Engineer: The target is a hemerythrin HHE cation binding domain protein from Rhodocyclales: MKRHPHLVRLSREHHAALRLGRHLLAGGAAAELRAEHVALVTHFAEEERELAPLLETGGHGALAARLRAEHAHLRSLFATAADGVREAAAGQALIDHVRFEERELFPAIETLFEEVLP

The starting binder is a nanobody, numbered sequentially along its chain: QVQLVESGGGMVQPGGSLRLSCAASGFTSIIFVSSWVRRAPGKGPEWVSYIWQGTGRADYADSVKGRFTISRDNAKNTLYLQMNSLKPEDTALYYCARGVAVGPNKLRTIWGQGTQVTVSS

Analyst: All structures here are computed, and the outcomes are predicted from their binding interfaces rather than measured.

Engineer: Is this binder improved by L107V, in CDR3?

Analyst: The prediction says so, and this mutant becomes the reference. Leucine rests against the target's T57, G58, L112 and V116, while the shorter valine sits on L54 and T57. The pose shifts: binder V33 moves from target V116 and L117 to H6 and F113, binder P45 meets target L117, and binder W52 loses its hydrogen bond to target H6. The benefit may come from this overall reseating.

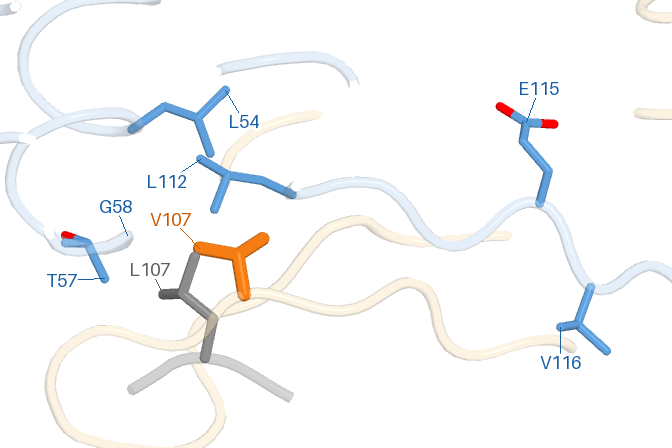
L107V, with the old side chain gray, the new one orange, and target residues including L54, T57, L112 and V116 blue. In every panel, a dashed line is a polar contact in that particular model; some don't hold up in repeat predictions, and the text doesn't count them.

Engineer: True or false: the V107A mutant is predicted to bind less tightly than the reference.

Analyst: True, so valine stays. Alanine only grazes target L54 and T57, where valine packs, and binder W52 also loses touch with L54. A backbone hydrogen bond forms between binder G54 and target R49, but a lone methyl at 107 seems too small for this patch.

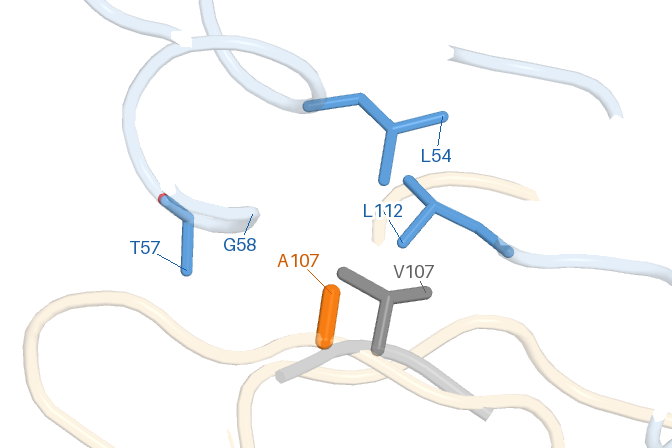
V107A beside target L54, T57, G58 and L112.

Engineer: What would you anticipate from G54A, in CDR2?

Analyst: An improvement in predicted binding, so the change joins the reference. Glycine lies only loosely against target R49 and E50, whereas alanine's backbone hydrogen-bonds to R49. Alanine allows fewer backbone conformations, which may hold the loop in position for that bond.

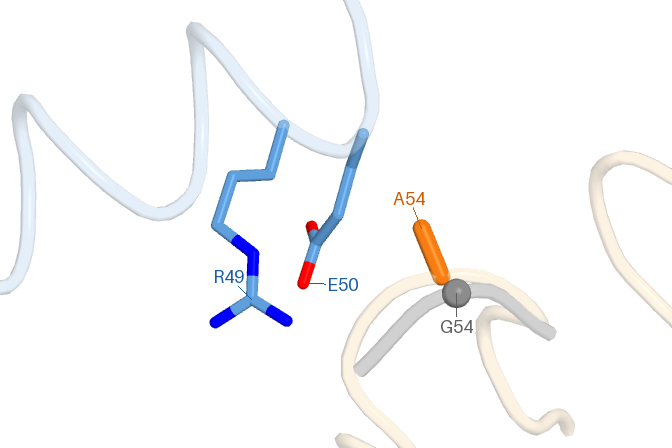
G54A beside target R49 and E50.

Engineer: If the reference acquires V33I, in CDR1, which way does binding move?

Analyst: Probably nowhere; the prediction is flat, and valine stays. Valine touches target H6 and F113. Isoleucine keeps only H6, which binder W47 now also meets, so the extra carbon appears to redistribute packing without net benefit.

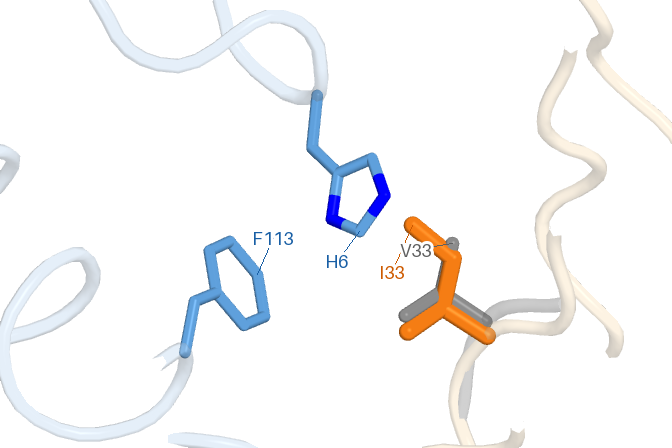
V33I beside target H6 and F113.

Engineer: Can I order W52H, in CDR2, and expect to keep binding?

Analyst: No, predicted binding drops sharply, so tryptophan stays. Its broad ring lies against E50, L51 and L54 on a target helix. With histidine, the nanobody takes a different pose, and this residue meets target L112 instead. The smaller, more polar ring probably cannot anchor the binder on that helix.

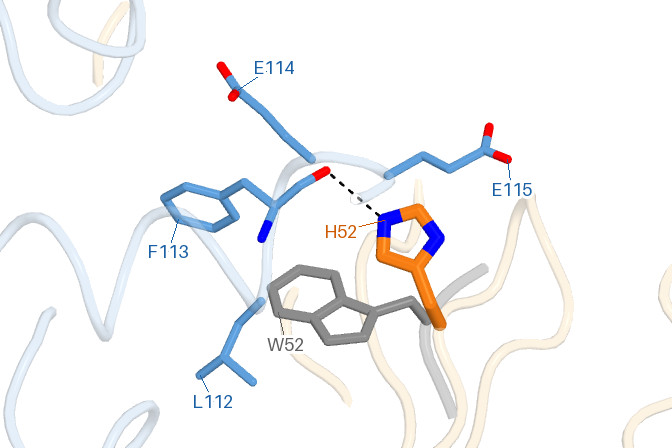
W52H, with the old binder laid onto the new pose, near target L112, F113, E114 and E115.

Engineer: Does K106R, in CDR3, improve the binder?

Analyst: It appears not; predicted binding is unchanged, and lysine remains. Both residues make a backbone-to-backbone hydrogen bond with target T57, which should depend little on which positive side chain is attached.

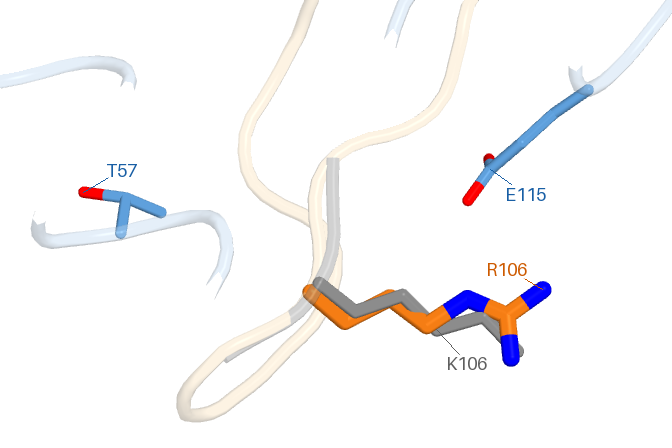
K106R near target T57 and E115.

Engineer: True or false: A101I, in CDR3, weakens predicted binding relative to the reference.

Analyst: True, and by a large margin, so alanine stays. It only brushes target T57, and the isoleucine mutant cannot be placed reliably on the target. A bulky, branched side chain might disturb the loop or crowd the interface, but there are no dependable new contacts to confirm that.

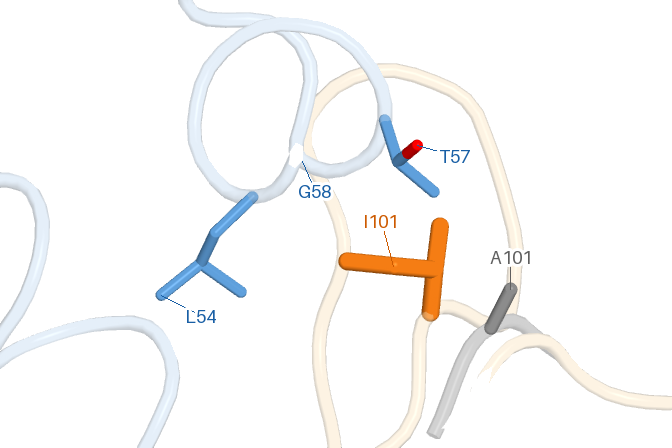
A101I, with the mutant laid onto the earlier design's pose, near target L54, T57 and G58.

Engineer: What outcome would you expect from R108K, also in CDR3?

Analyst: Essentially no change in computed binding, so arginine is kept. Arginine leans on target E115, which lysine hardly reaches, and the salt bridge from binder D59 to target R9 disappears. Neither contact seems decisive here.

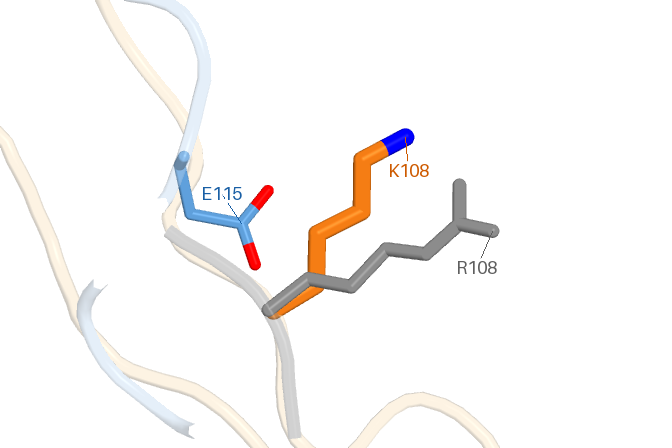
R108K beside target E115.

Engineer: Suppose the reference acquires G99L, in CDR3. Which direction does binding take?

Analyst: Upward, by the prediction, and this mutant is the new reference. Glycine has no consistent contact with the target, while leucine reaches its L54 and F113. Binder V33 gives up F113, and framework Y95 gains target L117. Leucine probably fills unused space between hydrophobic side chains, shielding them from water.

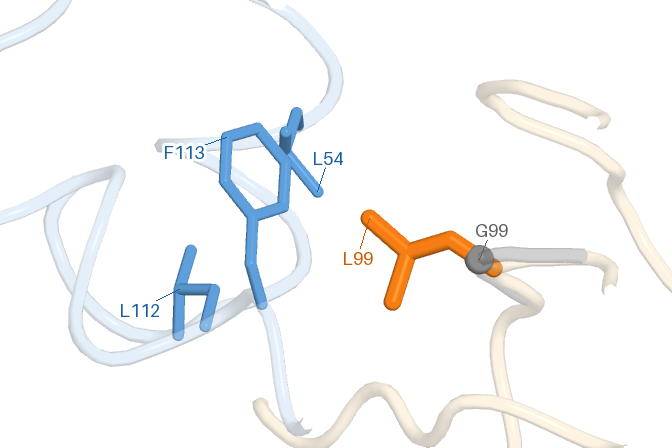
G99L among target L54, L112 and F113.

Engineer: Can I order W52L and expect binding to hold?

Analyst: No, binding is predicted to drop, and tryptophan stays. In this reference it contacts target E50, L51, L54 and F113; leucine keeps only E50. The backbones of binder A54 and T55 gain hydrogen bonds to E50, but binder R57 loses its salt bridge to that residue and slides from target L10 to R9. Binder Y50 also leaves target P5. Hydrophobicity alone apparently cannot replace a wide, flat ring.

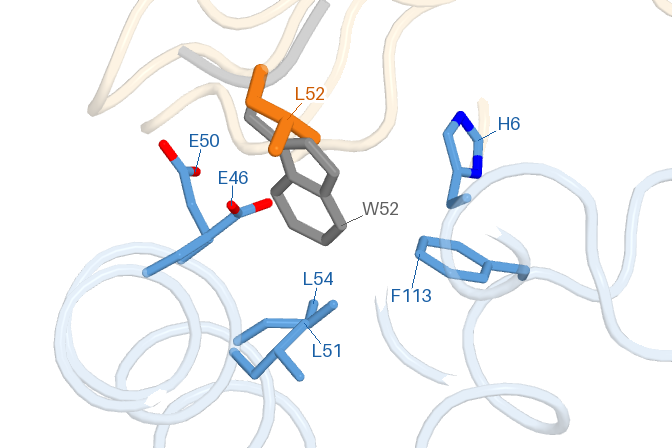
W52L among target H6, E46, E50, L51, L54 and F113.

Engineer: Is the binder improved by G103R, in CDR3?

Analyst: It appears not; modelled binding stays level, and glycine is retained. Glycine just skims target T57, and arginine finds no lasting partner, perhaps because it faces solvent. Binder R57 and W111 lose their packing against target L10 and V116, respectively, at no evident cost.

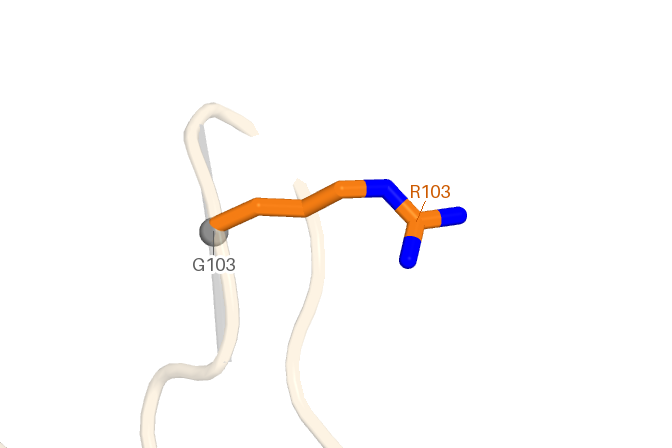
G103R, with no target residue close enough to be drawn.

Engineer: True or false: the W52Y mutant is predicted to bind less tightly than the reference.

Analyst: False; the two come out roughly equal, and the reference keeps tryptophan. Tyrosine holds on to target E50 and L51, gives up L54 and F113, and hydrogen-bonds to the backbone of target H6. Binder K65 also no longer sits close to the like-charged target R12. Set beside histidine and leucine, this suggests that the site needs a large aromatic side chain, with tyrosine's hydrogen bond perhaps offsetting its smaller surface.

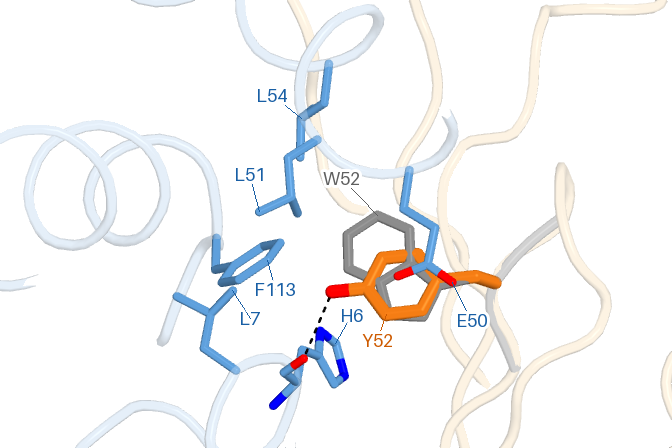
W52Y among target H6, L7, E50, L51, L54 and F113.

Engineer: What would you anticipate from F32W, in CDR1?

Analyst: A decline in predicted binding, so phenylalanine stays. Both rings lie on target P53, L54 and T57. The salt bridge between binder D59 and target R9 is lost, but R108K loses it too without harm, so the contacts do not explain this result.

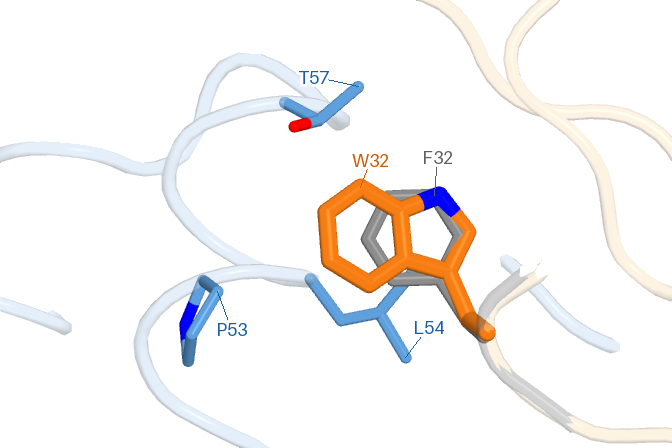
F32W beside target P53, L54 and T57.

Engineer: If the reference takes on N105R, in CDR3, where does binding go?

Analyst: It stays flat in the prediction, so asparagine remains. Arginine trades the backbone hydrogen bond with target T57 for a bond to the backbone of target G59, which both residues rest against. Binder W47 also picks up target H4. It looks like an even exchange.

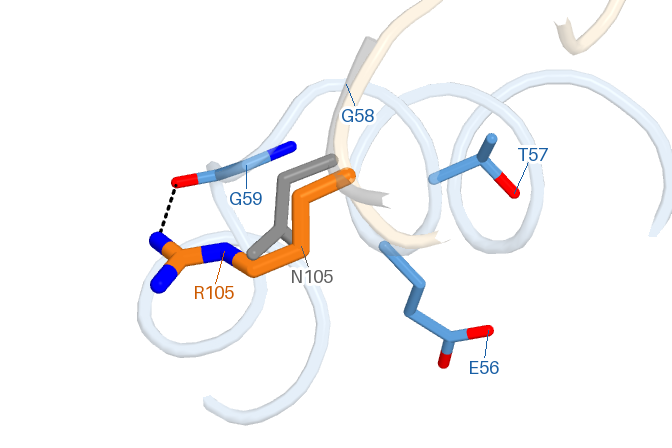
N105R near target E56, T57, G58 and G59.

Engineer: Can I order N105G and expect to keep binding?

Analyst: Yes, predicted binding holds steady, though the change is not carried forward. Glycine loses asparagine's contact with target G59, and binder W111 stops packing against target V116, but the backbone bond to target T57 survives. Together with the arginine mutant, this suggests that the side chain at 105 matters little.

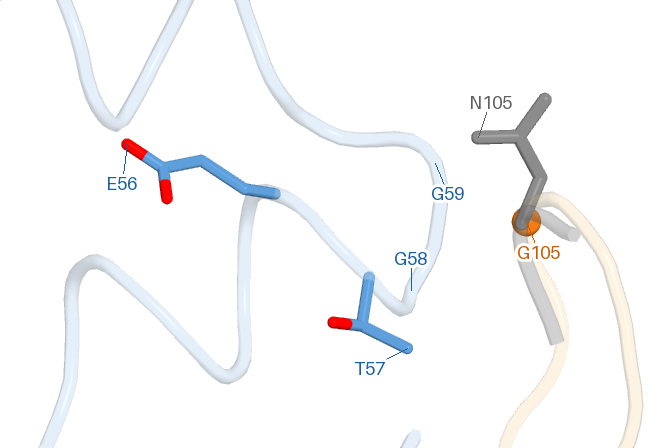
N105G near target E56, T57, G58 and G59.

Engineer: Does A54M, in CDR2, improve the binder?

Analyst: It appears not; computed binding is about the same, and alanine stays. Methionine makes the same backbone hydrogen bond to target R49 and adds no packing, while binder W111 loses its packing on target V116. This fits the idea that replacing glycine steadies the backbone and a longer side chain offers nothing further.

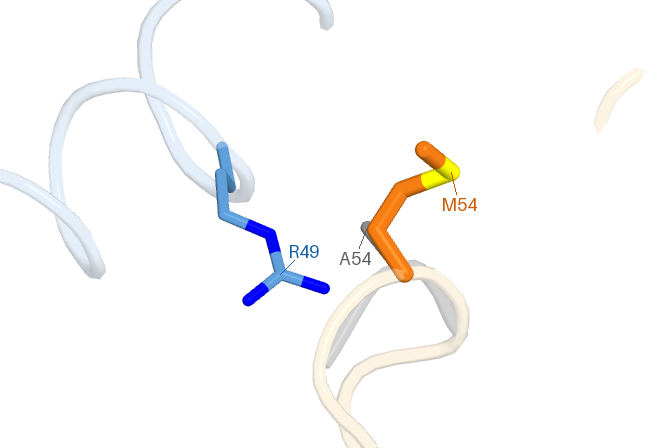
A54M beside target R49.

Engineer: Which design is best overall?

Analyst: G54A/G99L/L107V, which has a confidently modelled interface and is predicted to bind far better than the start: QVQLVESGGGMVQPGGSLRLSCAASGFTSIIFVSSWVRRAPGKGPEWVSYIWQATGRADYADSVKGRFTISRDNAKNTLYLQMNSLKPEDTALYYCARLVAVGPNKVRTIWGQGTQVTVSS

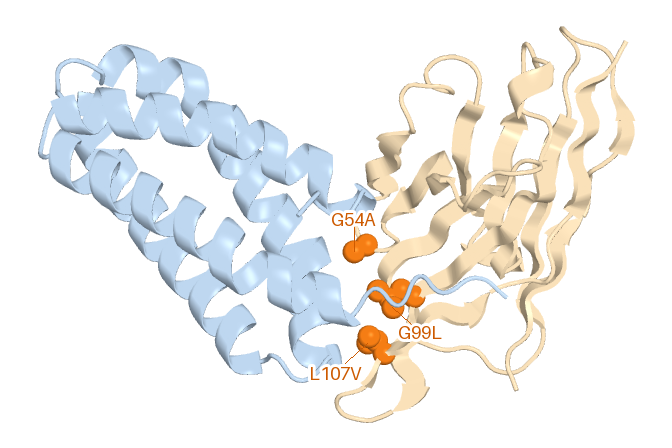
The whole final complex, with the target pale blue, the binder pale orange and the side chains of G54A/G99L/L107V as orange spheres.

Engineer: What does this target want from a binder?

Analyst: The predictions favor well-fitted hydrophobic cover over the target helix from E50 to T57, especially L54, and over nearby L112 and F113. On the binder, that means phenylalanine at 32, tryptophan or tyrosine at 52, leucine at 99, and valine at 107, where it outdoes both leucine and alanine. At 54, alanine is enough to support the backbone bond to target R49.

Around that core, binder R57 forms salt bridges with target E46 and E50, the backbones of binder 105 and 106 bond to target T57, and framework P45, Y95 and W111 cover the target's tail from E115 to P118. No mutant changes R57 or those framework residues, so their importance is inferred from the structure alone.

The predictions disfavor histidine or leucine at 52, tryptophan at 32, alanine at 107 and isoleucine at 101, and show no gain from arginine at 103, 105 or 106. Added bulk seems most useful where it reaches hydrophobic target surface from a position that has room for it, as at 99.